Side-chain changes in a nanobody designed against an actinomycete UBP-type domain

The nanobody covers a target surface built from strands, adjoining loops and part of a helix, where exposed aromatic side chains lie beside charged and polar ones. The target is a UBP-type domain-containing protein from Actinomycetes, and the sequence may represent a single domain of it. All structures and binding effects described here are predicted by computation, and none is an experimental result.

Target sequence: MSECVHVAELPRPEPDPLSETCRECAADGTHPVQLRLCLACGHVGCCDSSVGRHATGHFRSTGHAVMRSFERGESWRWCFADGSIV

Starting nanobody: QVQLQESGGGLVQAGGSLRLSCAASRSHYEVIMWNWYRQPPGMQRELVATIQINGTTKYADSVKGRFTISRDRARNTVYLQMNSLKPEDTGVYYCNALFLDRGRHTPLTYWGQGTQVTVSS

Predicted complex (target, then binder):
Amino acid sequence: MSECVHVAELPRPEPDPLSETCRECAADGTHPVQLRLCLACGHVGCCDSSVGRHATGHFRSTGHAVMRSFERGESWRWCFADGSIV
Amino acid sequence: QVQLQESGGGLVQAGGSLRLSCAASRSHYEVIMWNWYRQPPGMQRELVATIQINGTTKYADSVKGRFTISRDRARNTVYLQMNSLKPEDTGVYYCNALFLDRGRHTPLTYWGQGTQVTVSS
Repeated sequence: MSECVHVAELPRPEPDPLSETCRECAADGTHPVQLRLCLACGHVGCCDSSVGRHATGHFRSTGHAVMRSFERGESWRWCFADGSIV
Repeated sequence: QVQLQESGGGLVQAGGSLRLSCAASRSHYEVIMWNWYRQPPGMQRELVATIQINGTTKYADSVKGRFTISRDRARNTVYLQMNSLKPEDTGVYYCNALFLDRGRHTPLTYWGQGTQVTVSS
């Protein structure tokens, strides 16, 4: 199967997380429900169940299409552009 | 909220078989991926098997050829058939499901409570 174009463009190794939690949520005074790690730059954002939806916002502002779960014990990745698990 | 309920764990001798089940509480949400994880004693949780909505499966190398993940879409249930069990398969097995709700751009994850599998020699 073809590799997702956005996955092929990711840096190796994976970037270090830029923060331990969603800094936009901290600035907004809102609670991140689940965390996501941007695999292009290390941005840590909140999921779409959170008021801020900051991981989605990060994709929209930067074009960084691939993230993974930043929840302990989870090992899945998501491509915002393809709308699929990658 | 979605609830996941695992069943089928237990004690079994090496070489034996077990079938784990995990049922989701809601049928109208789309499950885009089911996962089975396990946590061996004193170790971190590790991915065992995955089945995606399109039927694609993946397995940890340590279980390939012995374990089979499958699902029943009508019952909103995932299974893990575990054959040729070894003592190193001992651990707590967790069901994990990814749901994509309408109006969301990224999936949410839900975890089961875990079911103990013990393989004696």

Numbering is sequential along each chain and follows no antibody scheme. Residues belong to the binder unless marked as the target's. CDR3 supplies most of the starting interface, joined by I32 and M33 in CDR1, Q52 in CDR2, and framework residues Y37 and W111. Each variant is compared with its parent, the best design up to that point.

1. P107S changes a CDR3 proline that packs against target W76 and W78 and hydrogen-bonds through its backbone to target R36. The variant underperforms in silico and is dropped. It cannot be placed on the target with confidence, so its contacts are unknown. Serine probably supplies neither the ring surface that suits the tryptophans nor proline's restraint on the loop.

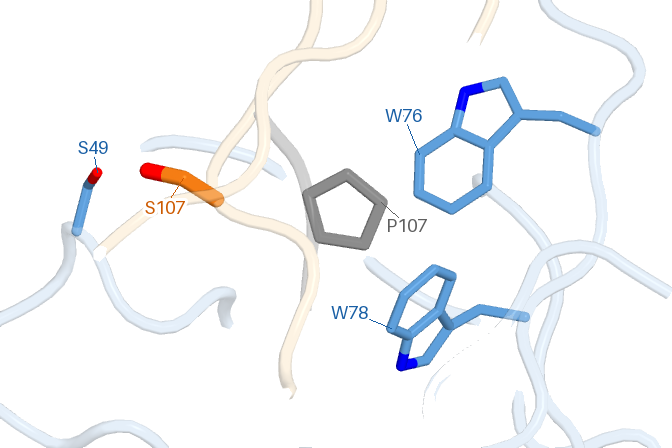
P107S, laid onto the parent's pose near target S49, W76 and W78, with the old side chain gray, the new one orange and target residues blue. Only one of the repeated predictions is pictured each time, with dashes for its possible hydrogen bonds; the discussion ignores those that don't recur across predictions.

2. L100S removes a CDR3 leucine resting on target W78. The variant is level with the parent, which stays. Serine makes no lasting contact; elsewhere, T106 gains hydrogen bonds to target D48, while G103 and H105 lose some contacts. The leucine seems dispensable, or its loss is offset.

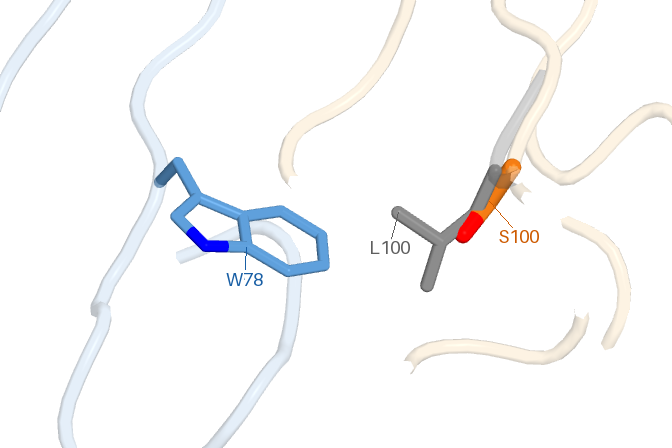
L100S beside target W78.

3. R104D/T109S alters two CDR3 residues. R104 lies against target D48 and hydrogen-bonds to target S49, while T109 bonds to target Q34 and E74 and packs on target E74 and W76. The pair outperforms the parent in silico and is carried forward. D104 forms a salt bridge with target R53, though it sits near the like charge of target D48. S109 keeps the hydrogen bonds without the packing. The salt bridge is a plausible contributor, but neither change is tested alone.

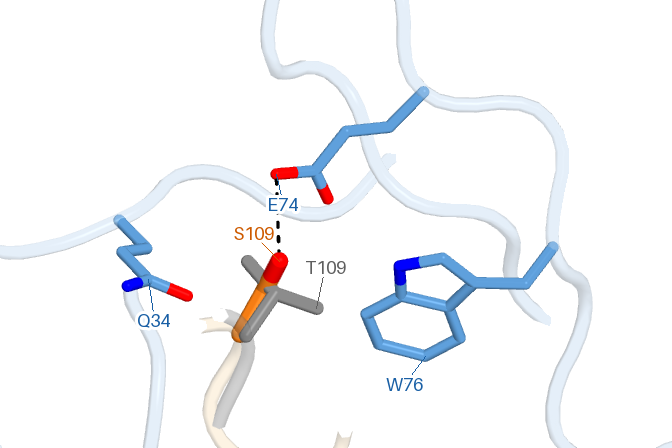
T109S with target Q34, E74 and W76.

4. N96L replaces an asparagine at the base of CDR3 that only grazes target E74. In silico, the variant outperforms its parent and takes its place. Leucine packs against target E74, probably along the nonpolar stem of the glutamate. L108 and S109 also gain contacts with target Q34, suggesting a better-seated loop.

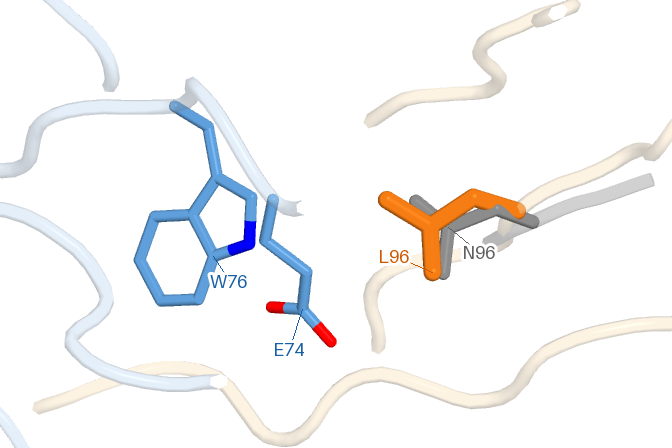
N96L with target E74 and W76.

5. L96P puts proline in place of the leucine on target E74. It underperforms by a wide margin in silico, and leucine is retained. The packing disappears, although Y37 gains a hydrogen bond to the backbone of target G73. Proline lacks an amide hydrogen and may also distort the strand leading into CDR3.

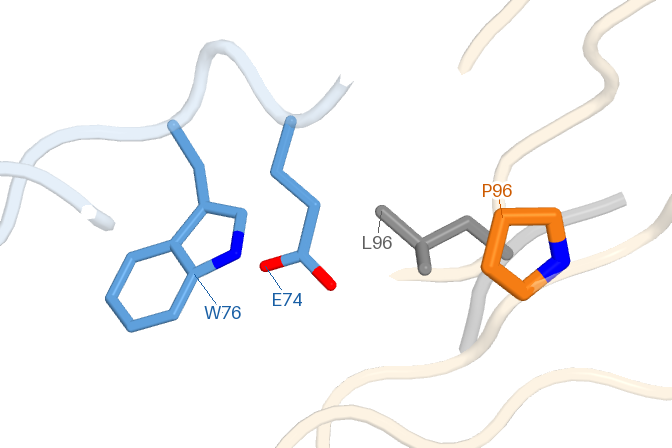
L96P with target E74 and W76.

6. G103S adds a side chain to a CDR3 glycine that, in this parent, just brushes target D48 and R53. The predicted outcome is essentially unchanged, and glycine stays. S103 bonds to target R53 through its backbone, as glycine does in the starting design, so the hydroxyl appears to add little.

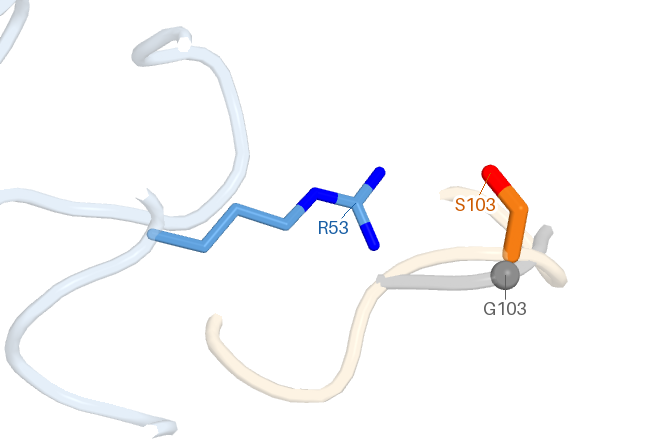
G103S beside target R53.

7. L98Y introduces a phenol ring where a CDR3 leucine packs against target W76. The variant underperforms heavily in silico and is discarded. No reliable binding arrangement emerges. One possibility is that the rigid, larger ring does not fit the space beside the tryptophan.

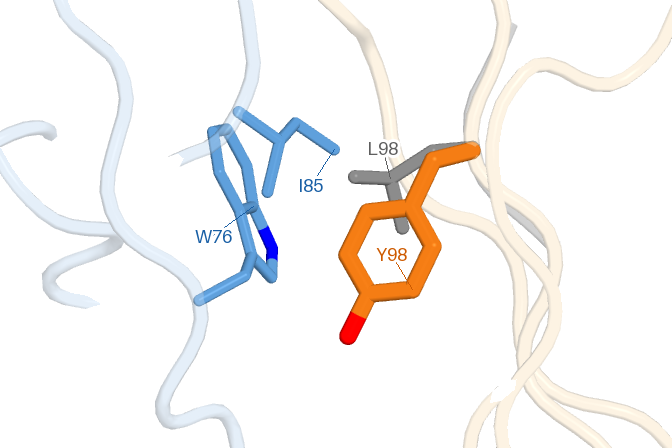
L98Y with target W76 and I85.

8. L108D places a charge at a CDR3 position that lies against target Q34 and S49. The variant matches the parent and is not adopted. Aspartate forms a salt bridge with target R36 and a hydrogen bond with target S49. Lost packing and the cost of removing water from a carboxylate may cancel these gains.

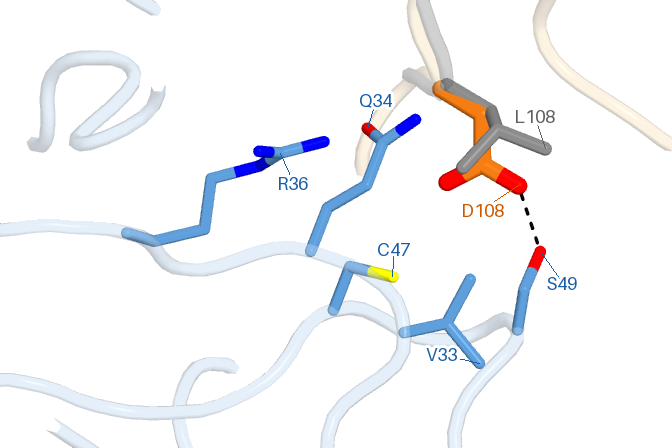
L108D among target V33, Q34, R36, C47 and S49.

9. H105Y changes a CDR3 histidine that packs on target T56 and F80, hydrogen-bonds to target D48 and R60, and makes backbone bonds to target D48 and W78. Neither design has a clear predicted advantage, so histidine remains. Tyrosine preserves most of this network, losing the side-chain bond to target D48 and adding packing on target R60. The two polar rings seem to serve similarly.

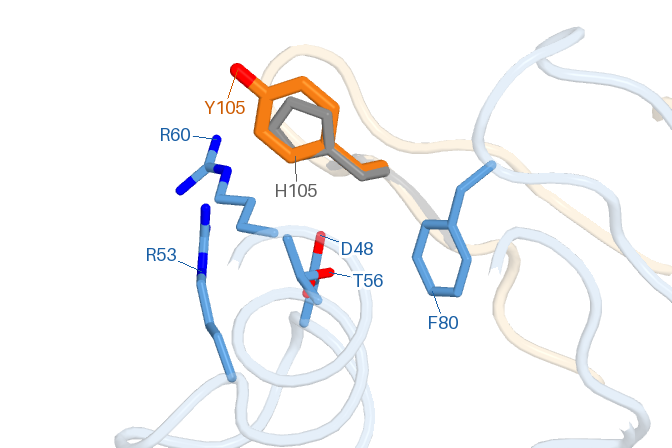
H105Y among target D48, R53, T56, R60 and F80.

10. L108T substitutes threonine for the leucine against target Q34 and S49. This variant outperforms in silico and becomes the parent. Threonine gives up the packing and hydrogen-bonds to target S49. Aspartate makes that bond too, without an overall gain, so the advantage may lie in making it with a compact, uncharged side chain.

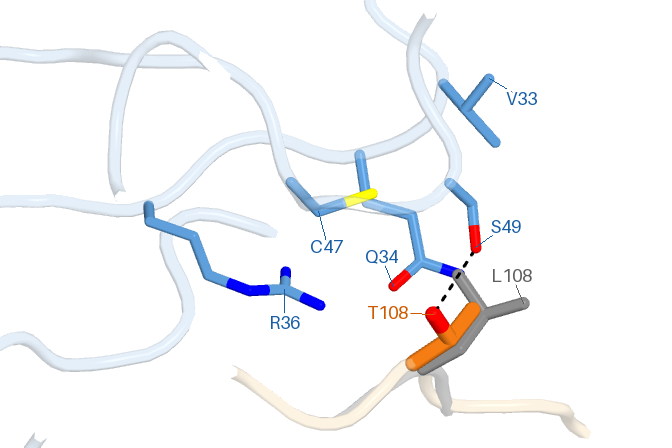
L108T among target V33, Q34, R36, C47 and S49.

11. H105Y is now applied to the T108 parent, whose histidine packs on target T56 and F80 and bonds to target D48, R60 and W78. The comparison is again even, and the parent stands. Tyrosine keeps these contacts and also leans on target R60, while T106 gains a backbone bond to target D48. The additions apparently matter little.

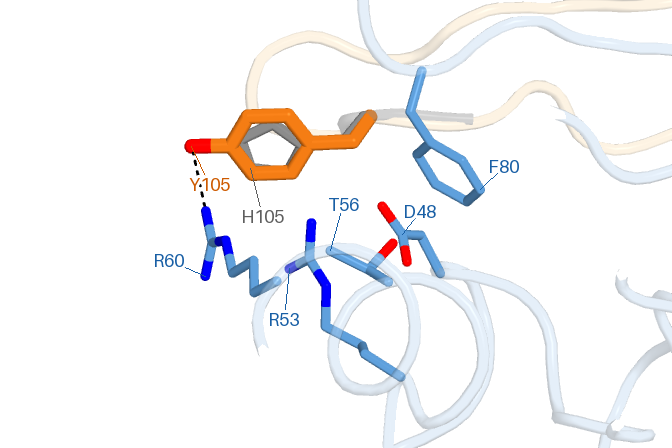
H105Y in the T108 parent, with target D48, R53, T56, R60 and F80.

12. L98F exchanges the leucine on target W76 for phenylalanine. In silico it underperforms severely, and L98 is kept. The ring still reaches target W76, but M33 loses that residue, Q52 loses target I85, and Y37 loses its bond to the backbone of target S75. The bulk probably pushes neighboring binder residues off the surface, which would also account for the tyrosine result.

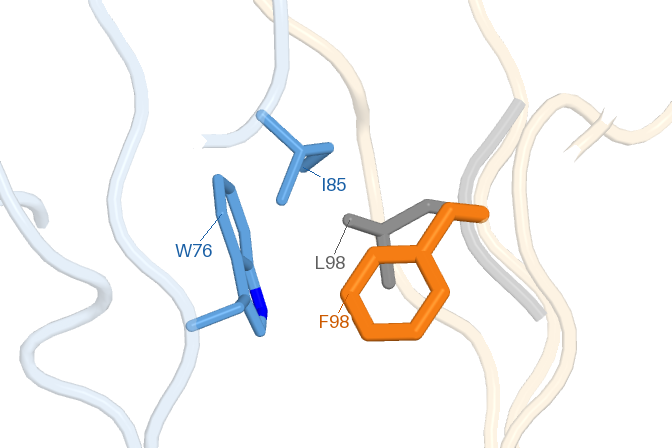
L98F with target W76 and I85.

13. H28D changes a CDR1 histidine that has no stable contact with the target. The variant performs on a par with the parent and is set aside. Aspartate makes no stable contact either, consistent with a position outside the interface.

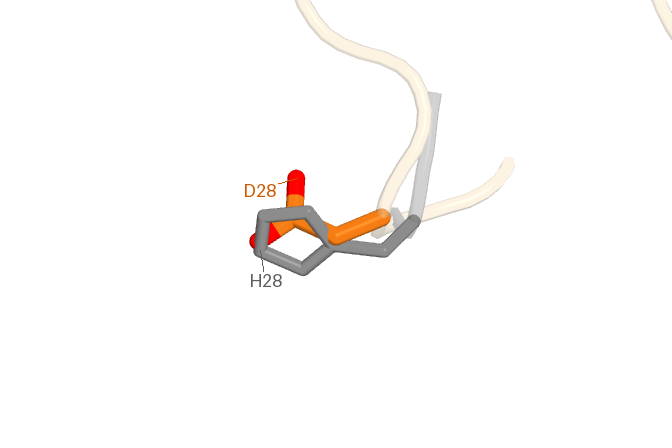
H28D, with no target residue near enough to be drawn.

14. G103D adds a carboxylate to the glycine, whose backbone in this parent bonds to target R53. The change is neutral in silico and is not retained. The backbone bond persists, but no salt bridge forms. As with serine, the side chain seems to go unused.

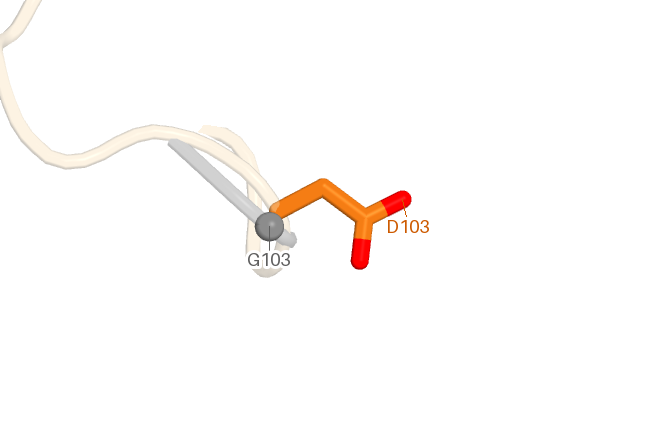
G103D, with no target residue near enough to be drawn.

15. T106I/P107W enlarges adjacent CDR3 residues. T106 packs on target D48, M67 and F80, and P107 sits on target W76 and W78 with a backbone bond to target R36. The variant greatly underperforms in silico, leaving the parent in place. I106 merely skims target S49. W107 loses target W76, keeps target W78 and R36, and adds a backbone bond to target S49. L100, G103 and H105 also lose contacts. Crowding probably displaces the loop, though the share of each change is unknown.

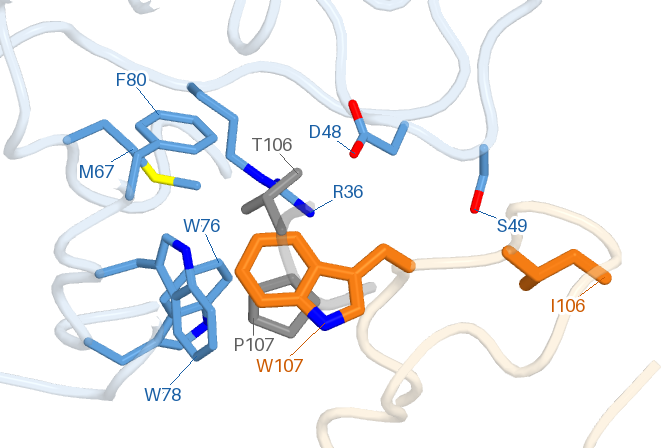
T106I/P107W among target R36, D48, S49, M67, W76, W78 and F80.

16. H105R puts arginine in place of the histidine that packs on target T56 and F80 and bonds to target R60. The prediction shows no appreciable difference, and H105 stays. The packing and the backbone bonds to target D48 and W78 survive, but a like-charge approach replaces the bond to target R60. Contacts shared by histidine, tyrosine and arginine probably matter most here.

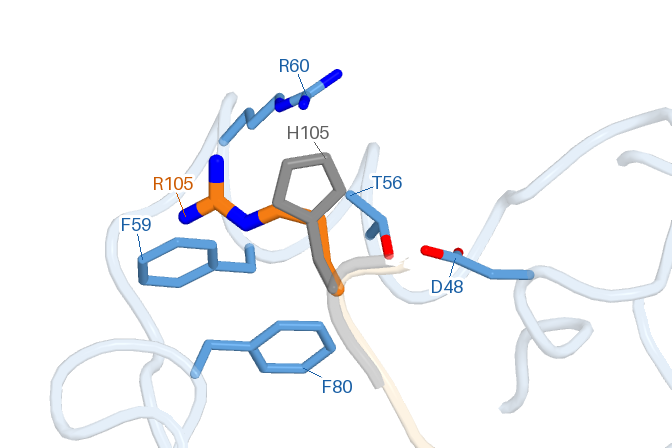
H105R among target D48, T56, F59, R60 and F80.

17. L98M gives the position on target W76 a longer, unbranched side chain. The variant underperforms in silico, less drastically than the aromatic ones, and is dropped. Methionine packs on target W76 and I85, and H105 gains a bond to target D48, so the contacts do not explain the decline. Leucine's compact, branched shape may simply fit better.

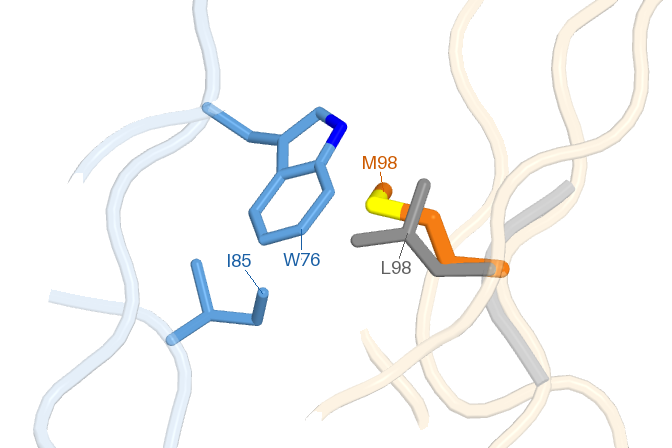
L98M with target W76 and I85.

18. T106S removes a methyl group from the threonine against target D48, M67 and F80. It outperforms the parent in silico and is kept. Serine makes a backbone bond to target D48 and packs on target W78 and F80, while contact with target M67 is lost and H105 leaves target F80. The smaller residue may let the loop settle closer to the target.

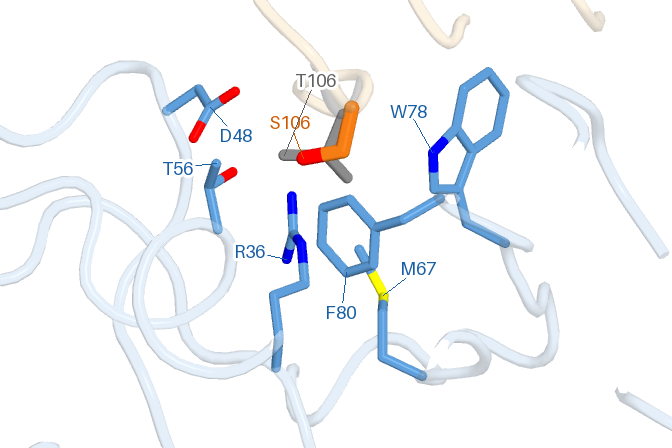
T106S among target R36, D48, T56, M67, W78 and F80.

The best design overall is variant 18, which carries N96L/R104D/T106S/L108T/T109S. It far outperforms the starting nanobody in silico, and its interface is predicted with confidence.

Final nanobody: QVQLQESGGGLVQAGGSLRLSCAASRSHYEVIMWNWYRQPPGMQRELVATIQINGTTKYADSVKGRFTISRDRARNTVYLQMNSLKPEDTGVYYCLALFLDRGDHSPTSYWGQGTQVTVSS

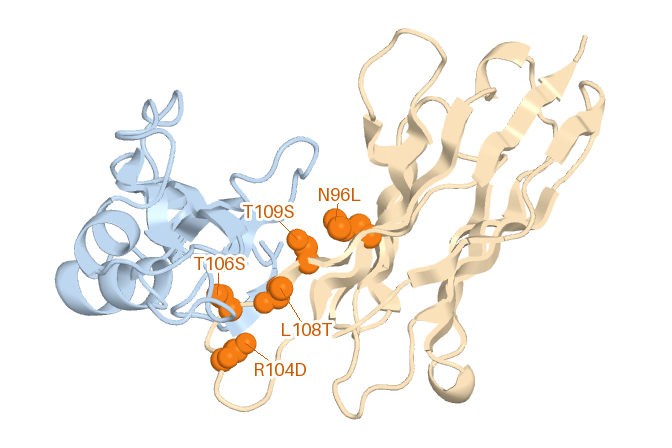
The final complex, with the target pale blue, the binder pale orange and side chains that differ from the start shown as orange spheres.

The predictions favor a binder that covers target W76, W78 and I85 with closely fitting nonpolar side chains: I32, M33 and especially L98 and P107. Leucine is also preferred at 96, against the stem of target E74. CDR3 backbone hydrogen bonds to target Q34, R36, D48, R53 and W78 run along the interface, and framework Y37 and W111 engage target S75 and E74.

On the polar part of the surface, the predictions favor small, uncharged hydroxyl residues, with serine at 106 and threonine at 108. Aspartate at 104, facing target R53, and serine at 109 are supported only as a pair. Position 105 accepts histidine, tyrosine or arginine, and the changes tried at 28, 100 and 103 make little difference. The predictions disfavor proline at 96, aromatic rings or methionine at 98, serine at 107, and added bulk at 106 and 107 together.